Q: The target is coenzyme PQQ synthesis protein D (PqqD) from an unclassified Parcubacteria organism: MSKTRPLIDDKKAKIGKSSLFKKTDEGLFVVNLKTGLYYTINGSGEHIWLAIKKGKKPRQIVKDLAKRFRIKIEKAEREVVSYLEKLEKEKLIIRCR

The binder is a nanobody, which starts as: QVQLQESGGGLVQAGDSLRLSCAASGRTFGINAMGWFRQAPGKEREFVAASNSSTLYADSVKGRFTISRNNAKNTVYLQMNSLKPEDTAVYYCVAWLKIASSDPLSPNRQAYWGQGTQVTVSS

The predicted pose of the binder on its target:
């Protein structure tokens, strides 16, 4: 028996103050100033990150991702939800609550 | 395991320049980026600069500090110009290895830290 997938939380996310980033030819070069870890964010992750920076809500990010990468809306939603959770766990973004 | 050896620290006057070096040895295969953090007495460690295919600087050092890297020697440099007393700190080298993973945000990324080199800037 499969679980019902939760609806996406549509409250805005923000780039955390501890996230220093720069766009490069290979994607985003990101450093977490608190942990000292670095990240290279590219592909769909880069599009999600830049949409967060522009202040887009998660449902809008899902629609944009699905169109841009020509994937089904349900797959785009799973990717956005998963990526936002990972970004928050790494303390790279702040979720409005 | 990666070992990092910093050098080039010392006592200088405000306005002087200083160049730090950090050489990585041991299992250096897969070093993806190198960088510098610093820690002043009584303060938390703070980011200074990092280099991979591009560079990233803390706002407090932009225009004064330059990071560069010699990948063939697995060595990173920090050129510090126009030094201020506020730059007084122990400077730590860091090397980041890319661990094979399908998730680039995986917490399995591994960082190696040097022992630090003291930079003291007197007024």
């Amino acid at each position: 028996m499969s679980k019902t997938r939760p609806l996406i939380d549509d409250k805005k996310a923000k780039i955390g103050k501890s996230s220093l980033f720069k766009k490069t030819d290979e994607g985003l070069f990101v450093v977490n100033l608190k942990t000292g870890l670095y990240y290279t964010i590219n592909g769909s992750g880069e599009h999600i990150w830049l949409a967060i920076k522009k202040g887009k809500k998660p449902r809008q990010i899902v629609k944009d991702l699905a169109k841009r990468f020509r994937i089904k809306i349900e797959k785009a939603e799973r990717e956005v939800v998963s990526y936002l959770e990972k970004l928050e766990k790494e303390k790279l973004i702040i979720r409005c609550r | 395991q990666v070992q990092l050896q910093e050098s080039g620290g010392g006592l200088v006057q405000a306005g002087d320049s200083l160049r730090l070096s950090c050489a990585a040895s041991g299992r250096t295969f897969g070093i993806n980026a190198m960088g510098w953090f610093r820690q002043a007495p009584g303060k938390e460690r703070e980011f200074v600069a990092a280099s991979n295919s591009s560079t990233l600087y803390a706002d407090s050092v932009k225009g004064r500090f330059t990071i560069s890297r010699n990948n063939a020697k697995n060595t990173v440099y920090l050129q510090m110009n126009s030094l201020k007393p506020e730059d007084t700190a122990v400077y730590y080298c860091v090397a980041w290895l890319k661990i094979a993973s399908s998730d680039p945000l995986s917490p399995n990324r591994q960082a190696y830290w040097g022992q630090g080199t003291q930079v003291t800037v007197s007024s």

Where do they meet, numbering each chain sequentially?

A: The binder's CDR2 and framework cover target strand residues including Leu20 and Phe29. CDR1 meets target Tyr38, and CDR3 extends from there to a helix bearing Tyr83, Lys86 and Leu87. All structures and binding effects here are computed and would need experimental confirmation. Each variant is compared with its parent, the best design so far.

Q: Binder Asn32 hydrogen-bonds to target Tyr38, Asn52 packs against target Phe29, Lys98 has no steady partner, and Pro104 grazes target Thr40. Do N32A, N52G, K98R and P104S compromise predicted binding?

A: No, the variant roughly matches the parent, which stays. The hydrogen bond and Phe29 packing fade, while Ser104 only brushes the target. The contacts don't explain the tie.

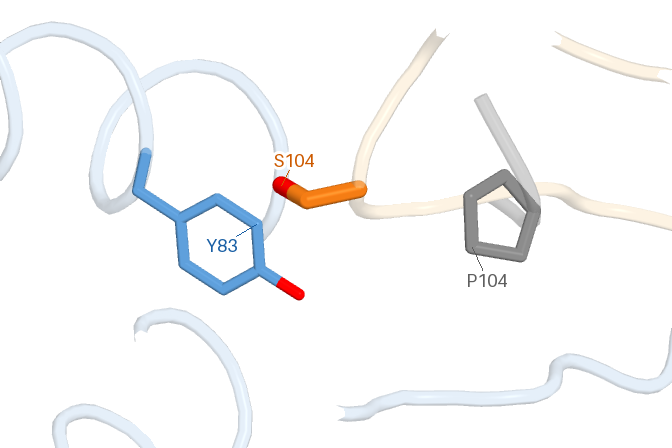
P104S near target Tyr83, with the old binder overlaid on the new pose; old side chains are gray, new ones orange and target residues blue. Each close-up shows one of several predicted models, with close polar atoms joined by dashes; the description keeps to bonds found in a majority of the models.

Q: Binder Ser53 grazes target Thr24 and Glu26, Pro104 grazes Thr40, and Asn108 and Ala111 lack steady partners. Do S53R, P104S, N108S and A111R improve predicted binding?

A: Yes, and all are carried forward. Arg53 forms a salt bridge with target Glu26. Ser104 and Ser108 pair backbones with target Asn42 and Tyr38, Ser104 also bonds to target Tyr83, and Arg111 bonds to the backbone of target Thr35 and Gly36. CDR3 probably fits the strand edge better, though no change is isolated.

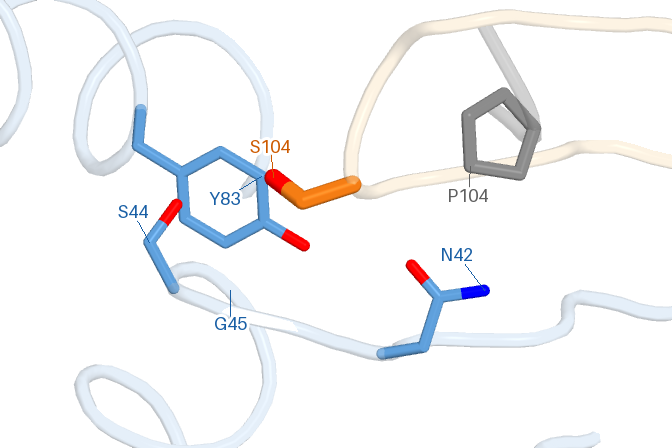
P104S near target Asn42 and Tyr83, with the old binder overlaid on the new pose.

Q: Binder Asp103 brushes target Asn42, and Ser108 pairs with target Tyr38. Is the D103T, S108G variant predicted to be worse?

A: Yes, it is worse. Thr103 makes only glancing contacts, Gly108 loses Tyr38, and binder Ser104 lets go of target Tyr83. Glycine's flexibility may loosen the pairing.

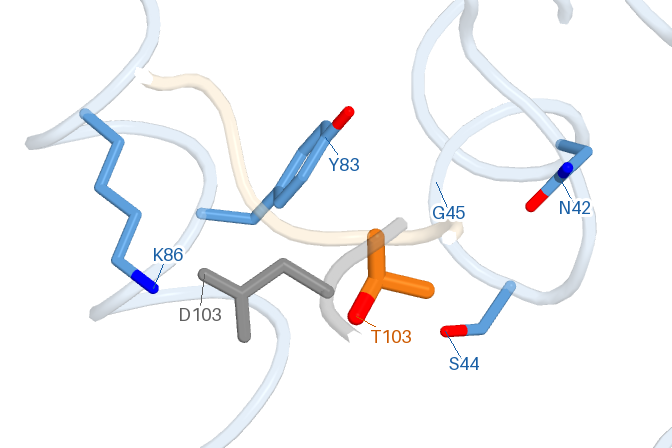
D103T beside target Asn42, Tyr83 and Lys86.

Q: Binder Asn52 contacts target Phe29 and Tyr38, Ser54 bonds to target Lys22, and Thr55 grazes it. Binder Trp96 bonds to target Gly36 and packs against Tyr38. With N52D, S54R, T55V and W96L, is modelled binding tighter or looser?

A: Much looser, with no reliable placement. Leucine lacks tryptophan's hydrogen-bond donor, one possible cause among several.

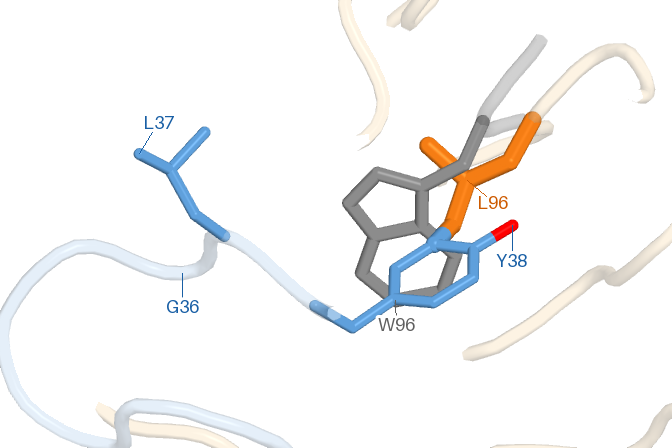
W96L beside target Gly36, Leu37 and Tyr38.

Q: Binder Thr55 grazes target Lys22, Leu56 covers target Leu20, Phe21 and Val31, Pro107 rests on target Tyr39, and Ser108 pairs with Tyr38. Do T55V, L56S, P107I and S108P make a stronger or weaker predicted binder?

A: A far weaker one, its position uncertain. Ser56 probably leaves a hydrophobic patch uncovered, and Pro108 has no backbone NH for pairing.

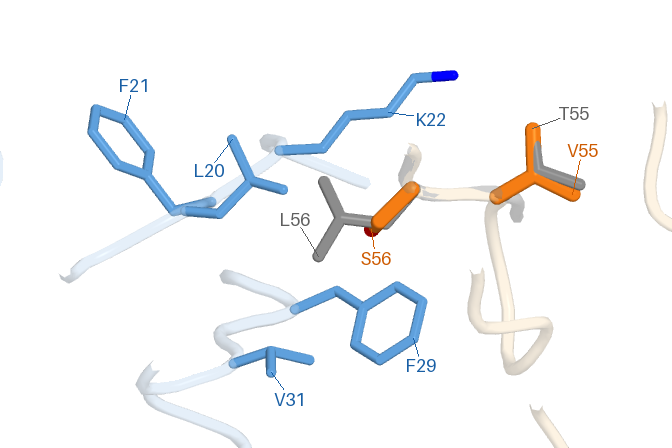
L56S and T55V near target Leu20, Phe21 and Lys22, overlaid on the earlier design's pose.

Q: Binder Asn52 packs against target Phe29 and hydrogen-bonds to Tyr38. Is N52G alone expected to bind worse?

A: No, far better, and it becomes the parent. Gly52 hardly touches target Tyr38, but binder Ala50 now packs there, while Arg53 and Ser54 settle on target Phe29. Removing the side chain probably lets CDR2 fit these rings. The earlier tie with N52G involved different accompanying residues.

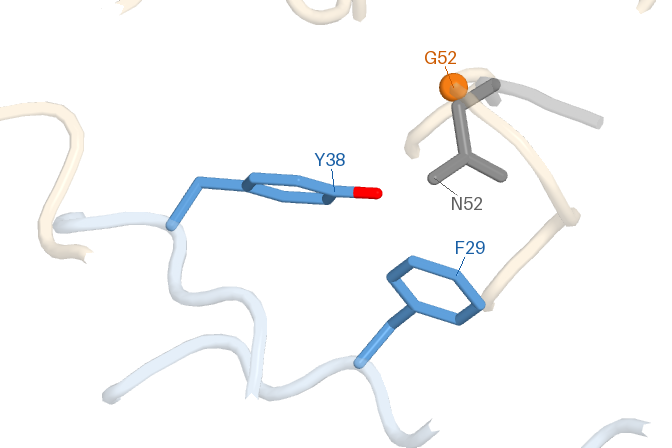
N52G beside target Phe29 and Tyr38.

Q: Binder Ala50 packs against target Tyr38, Ser54 contacts target Lys22 and Phe29, Tyr57 brushes target Leu20, and Ser106 pairs backbones with target Thr40. Do A50S, S54R, Y57L and S106G compromise predicted binding?

A: Yes, severely, and no convincing complex emerges. Arg54 may repel Lys22, and Gly106 may slacken CDR3.

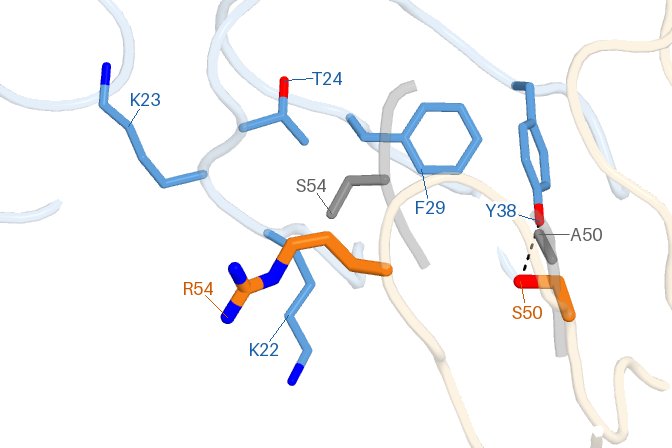
S54R and A50S near target Lys22, Phe29 and Tyr38.

Q: Binder Leu105 nestles among target Tyr39, Ile41, Tyr83, Lys86 and Leu87. Does L105F improve predicted binding?

A: No, it stays about the same, so leucine remains. Phe105 keeps those partners and adds target Glu90 and Leu92. Leucine apparently fills this largely hydrophobic pocket well enough.

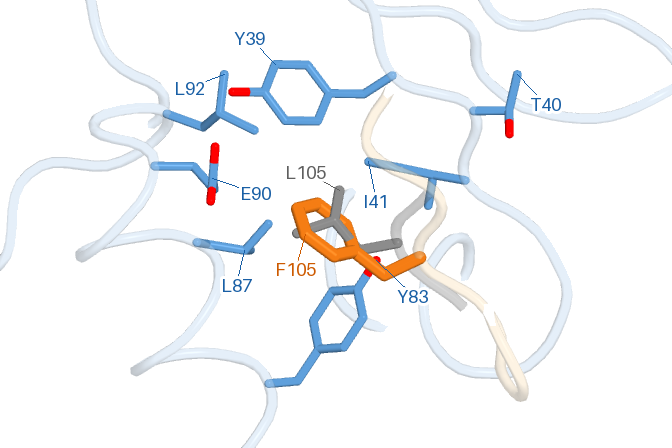
L105F among target Tyr39, Ile41, Tyr83 and Leu87.

Q: Binder Ala33 touches target Tyr38, Tyr57 grazes Leu20, Leu105 fills that pocket, and Ser106 pairs with target Thr40. Is the A33G, Y57W, L105H, S106R variant predicted to be worse?

A: Yes, far worse, without a trustworthy binding mode. Histidine may be too polar for the pocket, though the other changes could contribute.

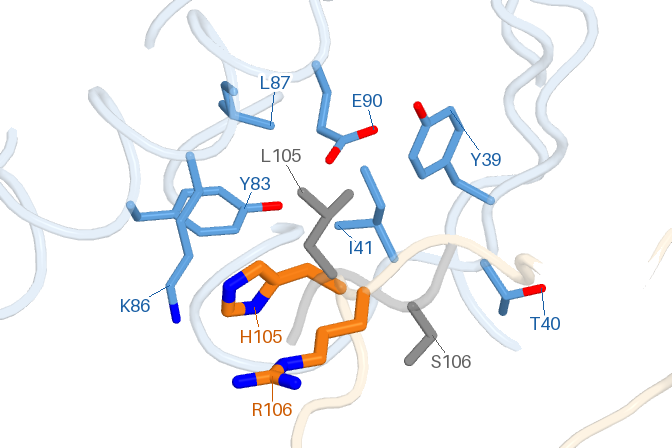
L105H and S106R near target Tyr39, Thr40 and Tyr83.

Q: Binder Ala33 and Trp96 pack against target Tyr38, with Trp96 also bonding to Gly36. Binder Ser104 holds target Asn42 and Tyr83, and Arg109 forms a salt bridge with target Glu90. With A33V, W96Y, S104V and R109K, is modelled binding tighter or looser?

A: Much looser, and the docking is uncertain. Branched valines may crowd closely fitted positions.

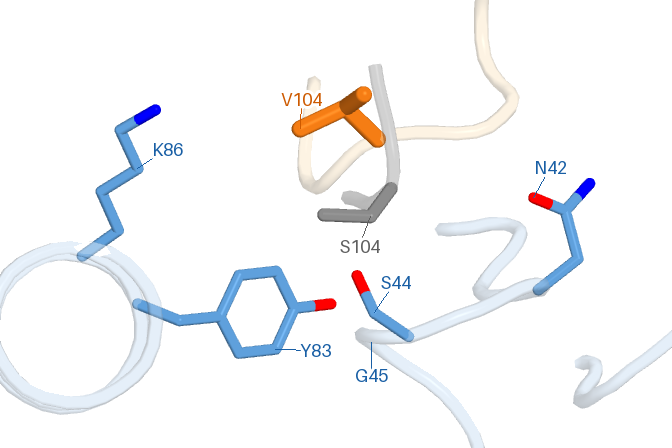
S104V near target Asn42 and Tyr83.

Q: Binder Gly52 brushes target Tyr38, Arg53 contacts target Glu26 and Phe29, Ser104 holds target Asn42 and Tyr83, and Arg111 bonds to target Thr35 and Gly36. Do G52N, R53S, S104P and R111A make a stronger or weaker predicted binder?

A: A far weaker one. Asn52 regains Phe29, but the salt bridge and the hydrogen bonds from positions 104 and 111 vanish. These restored starting residues probably undo the improved fit of both loops.

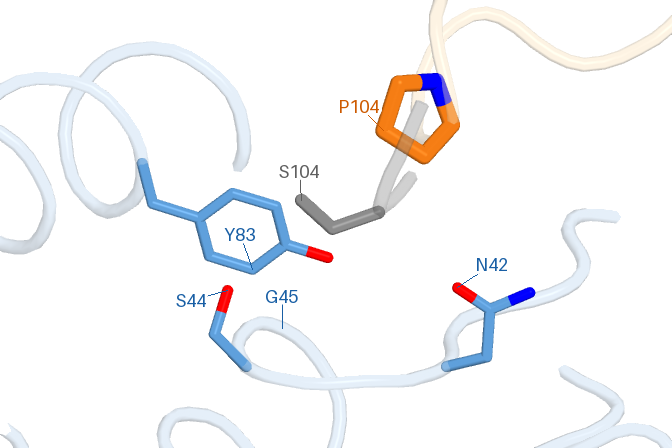
S104P near target Asn42 and Tyr83.

Q: Binder Ser54 hydrogen-bonds to target Lys22 and packs against Phe29. Is S54A expected to bind worse?

A: No, better, and it is carried forward. Ala54 keeps Phe29 and loses the hydrogen bond. A small nonpolar group may suit the ring, while a bond to flexible lysine may be worth little.

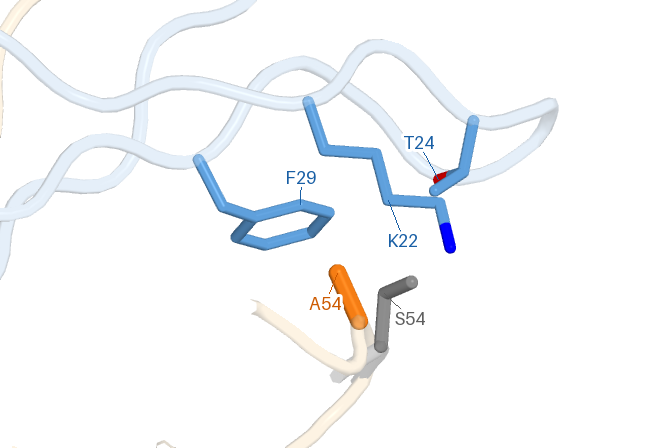
S54A beside target Lys22, Thr24 and Phe29.

Q: Binder Arg53 rests on target Phe29, Tyr57 grazes Leu20, Ser106 pairs with target Thr40, and Arg109 bridges to target Glu90. Do R53I, Y57P, S106K and R109A compromise predicted binding?

A: Yes, greatly. Ile53 packs against target Thr24 and Phe29, but Lys106 and Ala109 have no steady partners. Losing those CDR3 anchors is a likely cause.

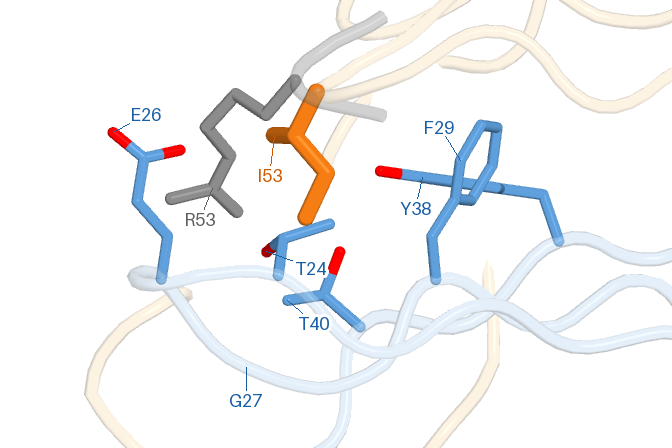
R53I near target Thr24, Glu26 and Phe29.

Q: Binder Gly52 brushes target Tyr38, Arg53 rests on Phe29, Ala58 grazes target Leu20, and Ser108 pairs with Tyr38. Do G52V, R53I, A58E and S108N improve predicted binding?

A: No, it is far worse, with no dependable pose. Valine may take up the room glycine freed.

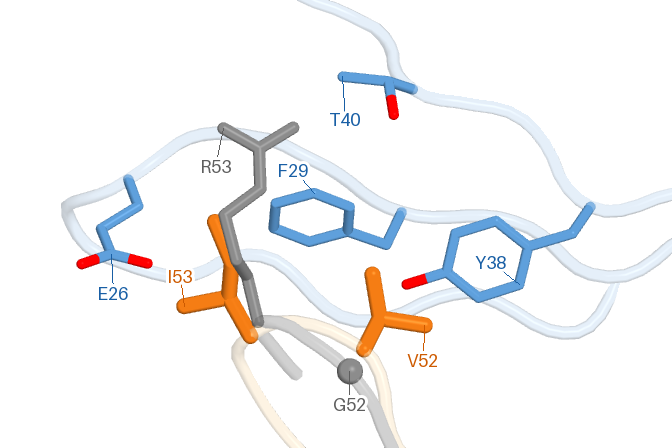
R53I and G52V near target Phe29 and Tyr38, overlaid on the earlier design's pose.

Q: Binder Lys98 and Ile99, in CDR3, make no steady contact with the target. Is the K98R, I99S variant predicted to be worse?

A: No, it is better and becomes the parent. Neither new residue holds the target either, so the contacts leave the gain unexplained.

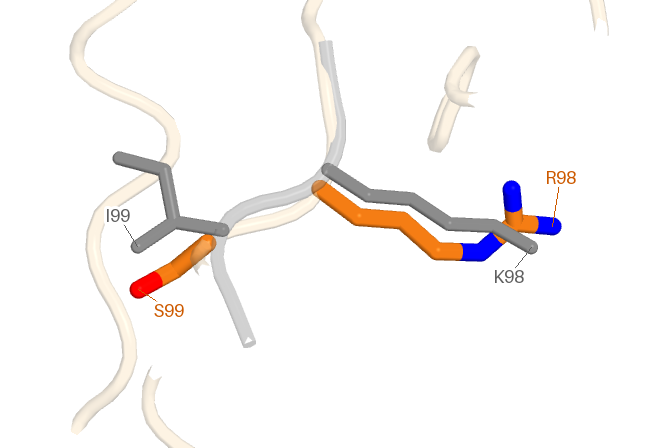
K98R and I99S, with no target residue close enough to draw.

Q: Binder Arg53 packs against target Glu26 and Phe29, Ala54 touches Phe29, Thr55 makes a backbone hydrogen bond with target Lys22, and Ser108 pairs with target Tyr38. With R53S, A54N, T55E and S108L, is modelled binding tighter or looser?

A: Much looser. Asn54 bonds to Lys22 and Leu108 preserves the pairing, but Ser53 loses Glu26 and Glu55 only skims Lys22. A disturbed CDR2 fit may be responsible.

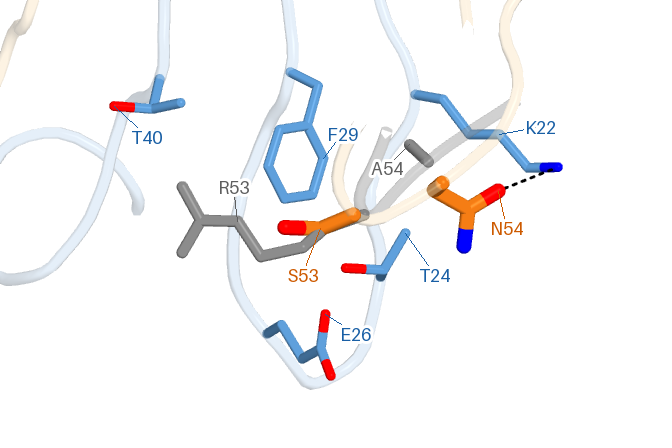
A54N and R53S near target Lys22, Glu26 and Phe29.

Q: Which design comes out best?

A: The one carrying N52G, S53R, S54A, K98R, I99S, P104S, N108S and A111R, predicted to bind far better than the start: QVQLQESGGGLVQAGDSLRLSCAASGRTFGINAMGWFRQAPGKEREFVAASGRATLYADSVKGRFTISRNNAKNTVYLQMNSLKPEDTAVYYCVAWLRSASSDSLSPSRQRYWGQGTQVTVSS

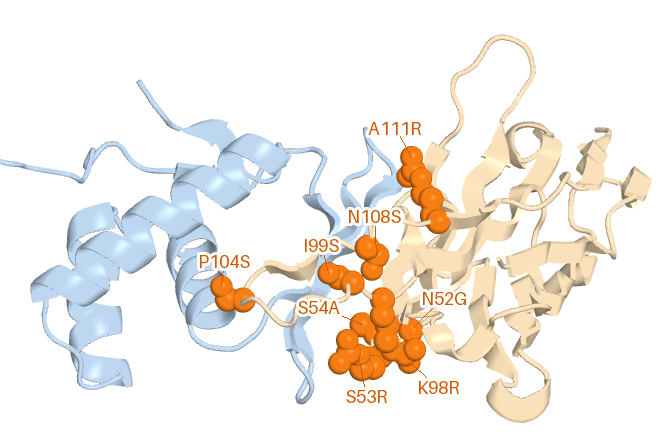
The whole final complex, target pale blue and binder pale orange, with side chains that differ from the start as orange spheres.

Q: What does this target want from a binder?

A: The predictions favor a CDR3 whose backbone pairs with target Asn42, Thr40 and Tyr38, here through binder Ser104, Ser106 and Ser108. Binder position 105 suits leucine or phenylalanine in the hydrophobic pocket. Binder Arg109 meets target Glu90, while Trp96 and Arg111 donate hydrogen bonds to the target backbone around Gly36.

In CDR2, they favor glycine at 52 and alanine at 54 near the target's aromatic rings, the clearest lessons because each is tested alone. Binder Arg53 reaches target Glu26 and Phe29, and Leu56 and framework Phe47 cover the patch around target Leu20.

They disfavor bulk at binder 52 and 54, polar residues at 56 and 105, and glycine or proline replacing the pairing serines, though that evidence comes mostly from combined changes. Extra contacts alone do not ensure better predicted binding.